# Designing a minibinder against a nuclear transport factor 2 family protein

The surface covered here belongs to a nuclear transport factor 2 family protein from Nocardiaceae. It comprises one face of a helix, neighboring loops and stretches of strand, and much of it is nonpolar. The binder is a helical protein of 88 residues. All structures and outcomes below are computed, and none has been verified by experiment.

Target sequence, possibly one domain of the protein: MEIQEVIDRLEIEQHLTNYAKAVDSEDWDLWRSLYTEDARIDYSAVGGPTGNRVEISAWLEASMKLLPMKQHFITNIDYTITGDTAEVRAMFYNPMILPGNTEKSDCGGWYRHKLVRTSEGWRTNDFQEEDVWFSAAMKKGADADRAAREEKSDHHG

Starting binder: MKFLEKFLEKVKEKAGDEIAEEIEEIVKEAIEEALNADDAEEAFEYLKEAAREVIRIIEENGANNAELSAAVRMIVLVELQDIIKESR

Here is the predicted structure of the unmutated complex.
């Protein structure tokens, strides 16, 4: 591995750390600085919008204000670095407390970043979430049948 | 749900009673489908599908903004968590 790739991996790792730091501390100037002006950012995997960094930071700000607690952990980084561009998939884990609740819930998945090297450092130009999950197995069988019968009038009346 | 009720009040203010009633029906139907889902992943998909439909309706009526879009996504997560609690 060439020395430049080692430097690039460390800088990209810090870039991903700065995403988590920005969202968790609600530092929207830092968050926007992670993206190019023409970046495309896609949160549709979790029912959110697709947009530019200004539109999405407004949506994230509104979203994070509703959460009593949130944390983002970003790990297991897959790097593909080619000159001044990179494609990176990183696993995320996101425990939170939802509005009106005291229990934690969590979700996870992958953040896919397409990055470009700029005069100010690495910046994300294209972002999406992939393979998103929300934690907890629901019971199947007897409980599902009971819930269905209790909620609906039987069609046989 | 207090959160869903607050969301519907905001929709009513921005898009009127008829739109808010339509959205309420969509969300209630999605909650019923999610309650009958085989697992949390399927329940999540039903709720996300409803969220996309709600966003489309709000946008078609010129009422969408960051706060309403954030609230729609938050409804998905709150309702999914409630469904998981009920299935325990």

At the start, the binder's helix 4 runs from the target's helix (A58 to L66) across to its L98 and F134, while binder helix 3 touches the target's A45, V46 and F134. Each variant is made from the best design so far and compared with it. Substitutions always refer to the binder.

## The face of the target's helix

The first variant combines E to Q at position 32, A to L at position 34 and A to S at position 70, for a large predicted loss. Positions 32 and 34, in helix 2, have no lasting contact with the target, whereas A70 in helix 4 rests against the target's A62 and S63. A hydroxyl may be unwelcome there, but the variant has no reliable placement on the target, and the three substitutions cannot be separated.

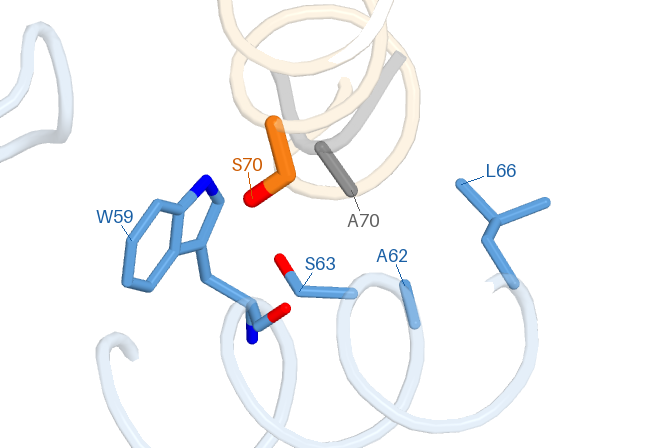
A to S at position 70 near the target's A62 and S63, overlaid on the earlier pose, with the old side chain gray, the new one orange and target residues blue. Throughout, dashed lines are the polar contacts of just the one model drawn; the text goes by what most predictions agree on, which may be fewer bonds.

A to L at position 70, on its own, is predicted to be severely damaging. The model no longer finds a convincing complex. Leucine is nonpolar like alanine, so size is the likely problem: where two helices approach closely, there may be room for little more than a methyl group.

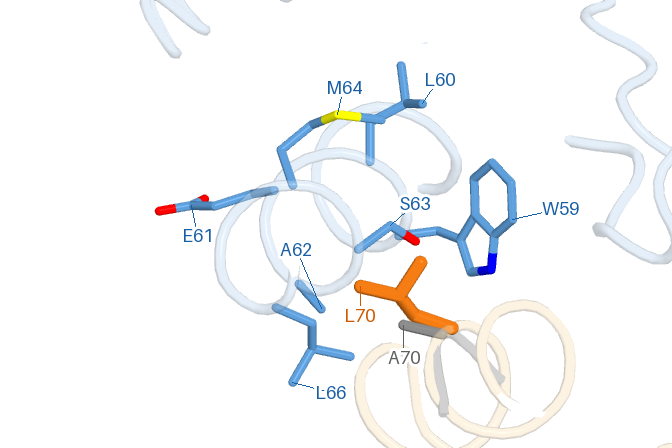
A to L at position 70, overlaid on the earlier pose beside the target's W59, A62, S63 and L66.

With E to R at position 32 and A to K at position 70, computed binding goes down sharply. The binder's placement is again uncertain. Lysine would bring both length and charge to the spot alanine fills against the target's A62 and S63, although the charge reversal in helix 2 may also contribute.

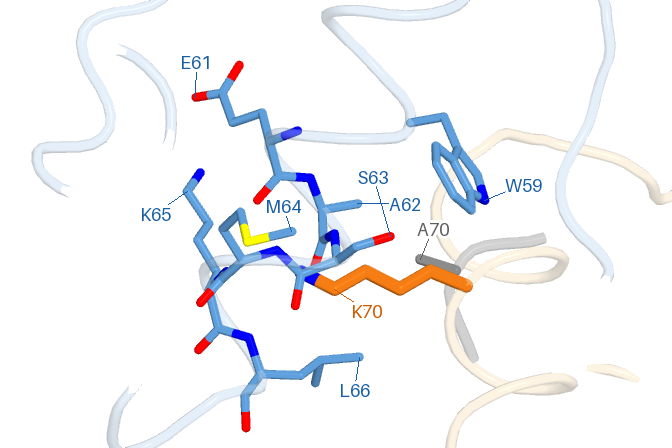
A to K at position 70, superimposed on the earlier pose near the target's A62, S63 and K65.

## Helix 4 along the target's L98 and F134

V to A at position 78 is far inferior by the score. The binder's valine lies against the target's L98, and without it no dependable binding mode emerges. Alanine favors helices, so the loss more plausibly comes from removing two methyl groups from a hydrophobic contact.

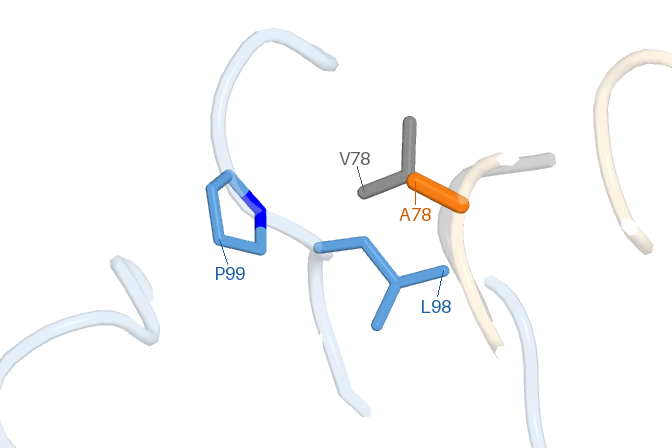
V to A at position 78, with the target's L98 and P99.

Next come A to R at position 40, E to N at position 67 and Q to M at position 81, together a large predicted loss. In the starting binder, A40 touches the target's M138, E67 grazes its A62, and Q81 lies on its L98 while hydrogen bonding to N101 and S105. Methionine cannot reproduce those bonds. That is only one candidate explanation, since the new complex is too uncertain to interpret.

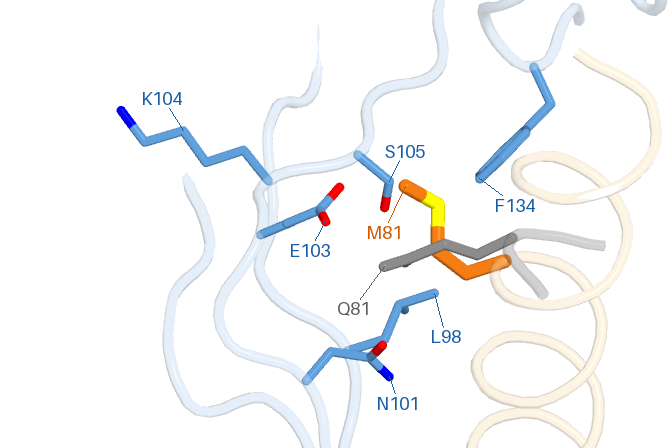
Q to M at position 81, overlaid on the earlier pose among the target's L98, N101, S105 and F134.

Computed binding drops steeply with A to F at position 70, R to I at position 73 and L to M at position 80. The binder's R73 originally contacts the target's V46 and W59, and its L80 contacts F134; the variant has no trustworthy pose. Given the result with leucine, a ring at position 70 could be enough to explain this, so we learn little about the other two sites.

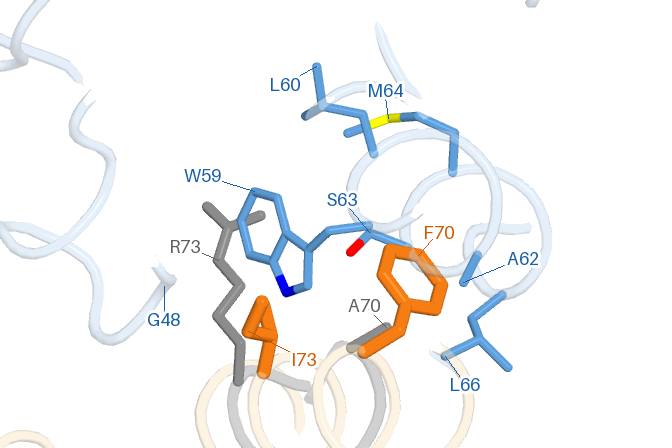
A to F at position 70 and R to I at position 73, placed on the earlier pose near the target's G48, W59, A62 and S63.

## Around the target's G47 to P49 and its helix

I to F at position 55 with A to P at position 66 gives a large predicted gain, and the pair is carried forward. The binder's I55, in helix 3, had no persistent contact, but phenylalanine reaches the target's G47, G48 and P49. Glycines leave the backbone accessible, which suits a flat ring. The binder's P66 keeps alanine's contact with the target's A58 and may steady the start of helix 4. Binder F44 also gains contacts with the target's V46, V132 and W133. Neither substitution can be credited alone.

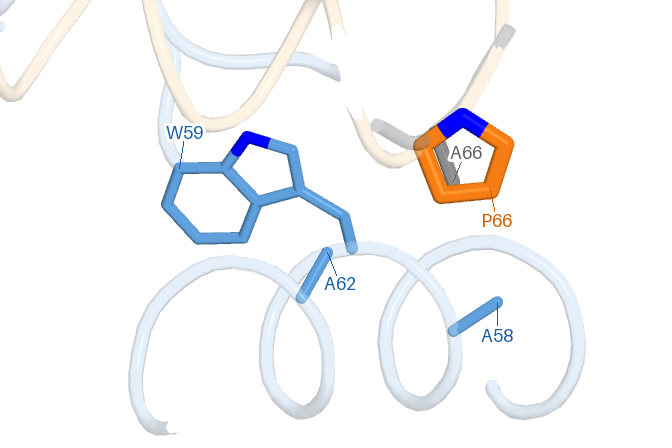
A to P at position 66, with the target's A58, W59 and A62.

A to M at position 70 is predicted to be highly damaging. The fit against the target's A62 and S63 gives way to an unresolved pose. Even a flexible, unbranched side chain appears too big here.

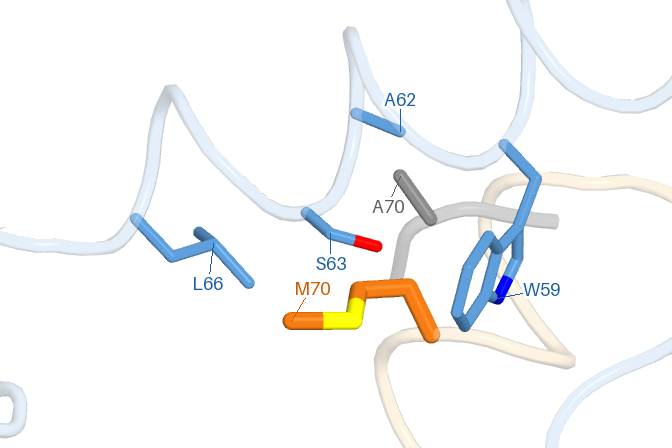
A to M at position 70, beside the target's W59, A62, S63 and L66.

N to F at position 64 ranks as far inferior by the score. Neither side chain makes a sustained contact with the target from this binder loop, so the contacts do not explain the result.

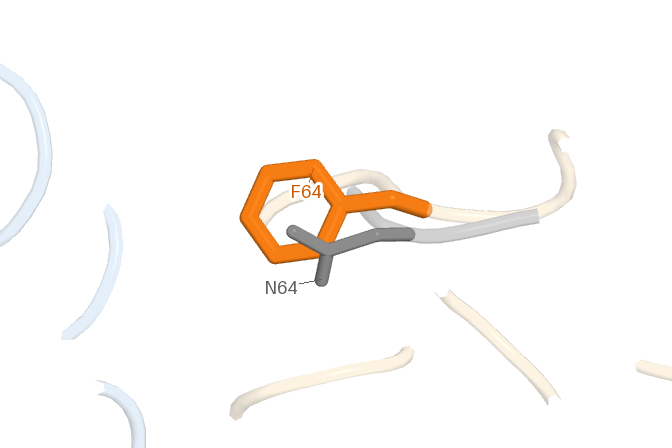
N to F at position 64, with no target residue close enough to be drawn.

Combining F to A at position 3, K to F at position 48 and F to L at position 55 produces a heavy predicted loss. Previously the binder's F3 met the target's L66 and P99, K48 met V46, and F55 covered G47 to P49. Now the model cannot settle the binder in place. Losing two contacting rings is a plausible cause, but so is introducing one at position 48.

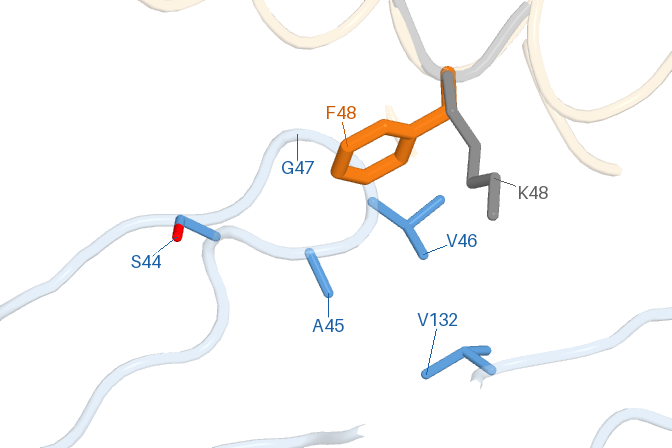
K to F at position 48, overlaid on the earlier pose near the target's A45, V46 and G47.

## The middle and end of helix 4

When S to A at position 69 accompanies M to F at position 74, computed binding goes down substantially. Alanine keeps the backbone hydrogen bond to the target's W59 and also nestles against it. Phenylalanine retains methionine's contacts with the target's S63, L66 and L67, adding L98 and P99. However, binder F44 loses the target's V132 and W133, and binder R52 loses a hydrogen bond to the A45 backbone. The rigid ring may shift the binder at the expense of helix 3.

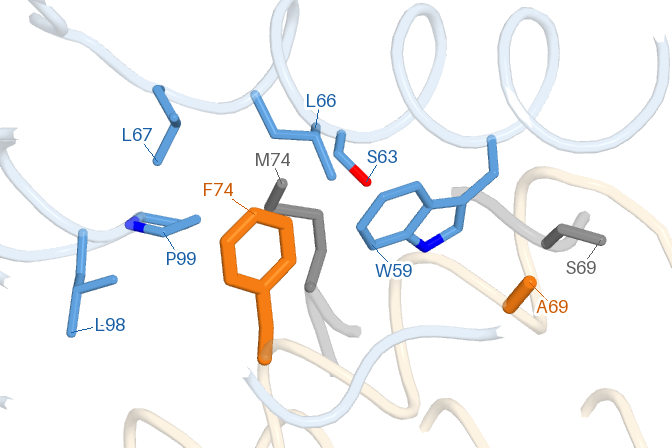
M to F at position 74 and S to A at position 69, with the target's W59, S63, L66, L67, L98 and P99.

A to I at position 51, L to F at position 77 and Q to R at position 81 are jointly predicted to be very damaging. Position 51 remains marginal, brushing the target's G47. The binder's F77 adds the target's V46 and M96 to its contacts with L98 and F134, while R81 trades hydrogen bonds with N101 and S105 for one to the P99 backbone. Meanwhile, binder F3 leaves the target's L66, and binder V78 leaves L98. Larger side chains may gain neighbors locally while prying other contacts apart.

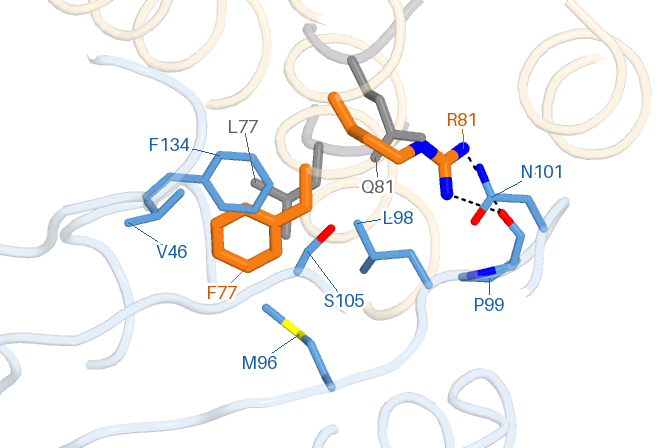
Q to R at position 81 and L to F at position 77, among the target's V46, M96, L98, P99, N101, S105 and F134.

K to A at position 85 is predicted to be advantageous and joins the best design so far. Lysine hydrogen bonded to the target's N101 and touched E103; alanine instead makes a backbone-to-backbone hydrogen bond with the target's K139. The gain comes even though binder Q81 loses its bonds to N101 and S105. Perhaps the short side chain lets the helix end settle closer to the target's K139.

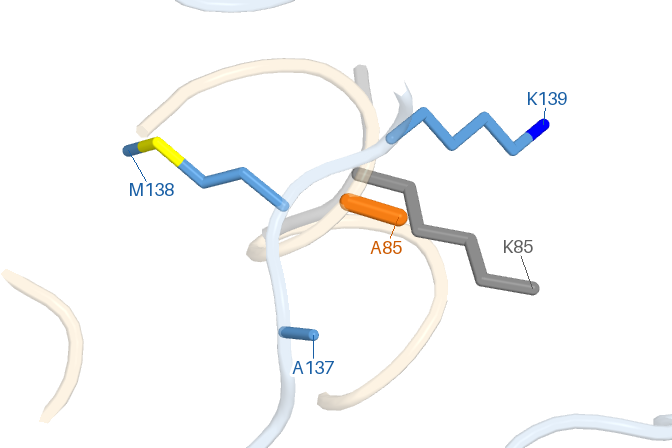
K to A at position 85 near the target's A137, M138 and K139, with the old binder overlaid on the new pose.

## Around the target's P49, E55 and W59

E to R at position 59, N to F at position 64 and R to M at position 73 make computed binding go up, and all three are kept. Positions 59 and 64 previously had no stable contacts. Now binder R59 forms a salt bridge with the target's E55 and a hydrogen bond to the T50 backbone, while binder F64 lies against the target's P49, E55 and W59.

At position 73, methionine gives up arginine's salt bridge with the target's E129, its bond to the Y43 backbone and its contact with V46, but keeps W59 and adds G47 and G48. Binder K48 and R52 gain contacts with the target's A45 and S44, respectively, while binder F3 loses P99 and F44 loses W133. Recall that F64 alone was a large predicted loss: its effect seems to depend on the accompanying residues.

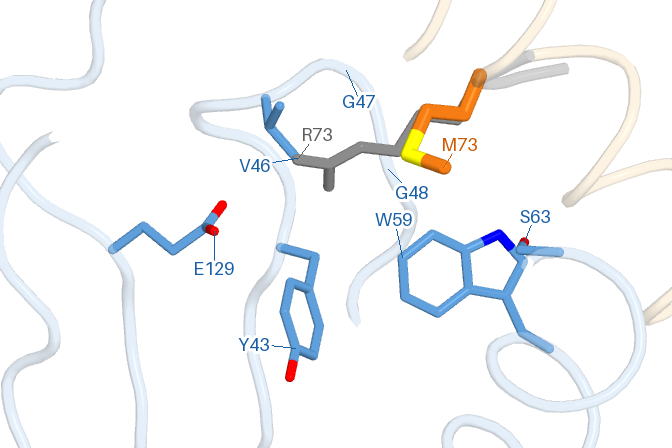
R to M at position 73, with the target's Y43, V46, G47, G48, W59 and E129.

The variant with A to M at position 70, M to F at position 73 and L to N at position 80 is markedly inferior by the score. No credible complex remains. Methionine at position 70 was already damaging alone in the predictions. The ring could also crowd the target's G47, G48 and W59, and asparagine offers its F134 a polar partner in place of leucine.

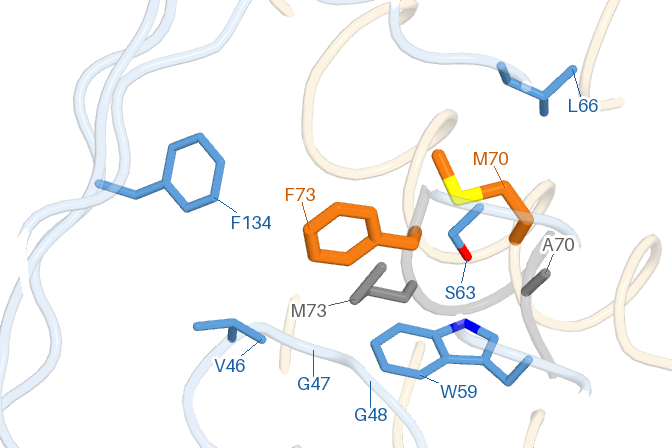
M to F at position 73 and A to M at position 70, near the target's G47, G48, W59 and S63.

F to W at position 55, S to V at position 69 and V to Y at position 76 add up to a large predicted loss. Tryptophan keeps the target's G48 and P49 but misses G47. Valine at position 69 touches the target's P49 and W59 without the backbone hydrogen bond, and tyrosine loses even the faint contact that position 76 had with V46 and G47. Binder F44, K48 and F64 each lose a contact too, suggesting that the added bulk disturbs a close fit.

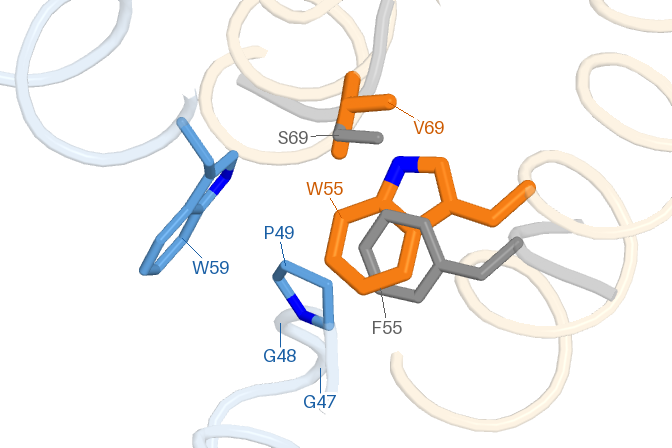
F to W at position 55 and S to V at position 69, with the target's G47, G48, P49 and W59.

## The interface as a whole

The best design overall carries F55, R59, F64, P66, M73 and A85. It is far superior to the start by the score, and its interface is predicted with confidence.

Final binder: MKFLEKFLEKVKEKAGDEIAEEIEEIVKEAIEEALNADDAEEAFEYLKEAAREVFRIIRENGAFNPELSAAVMMIVLVELQDIIAESR

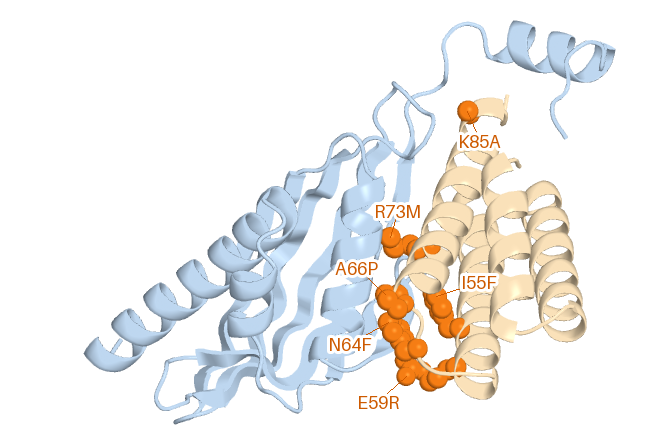
The final complex, with the target pale blue, the binder pale orange and side chains that differ from the start as orange spheres.

The predictions favor a closely fitted, mostly nonpolar helix 4. The clearest preferences are alanine at binder position 70, against the target's A62 and S63, and valine rather than alanine at position 78, against its L98. Binder M74 covers the target's L66 and L67, while L77, L80 and I84 gather around its F134, joined by F44 from helix 3. A small residue is preferred to lysine at binder position 85, beside the target's K139.

Around the target's G47 to P49 and W59, the model favors binder F55 together with P66, and the combination of F64, M73 and a positive R59 facing the target's E55. Support for these comes from groups of substitutions. Polar contacts complete the modelled interface: binder K48 with the target's A45 backbone, Q81 with N101, D82 with K139 and E86 with R149.

The predictions argue against enlarging position 70, trimming position 78 or adding F64 alone. They also disfavor the combinations that put larger rings at positions 55, 74 or 77, where the extra bulk comes with lost contacts elsewhere.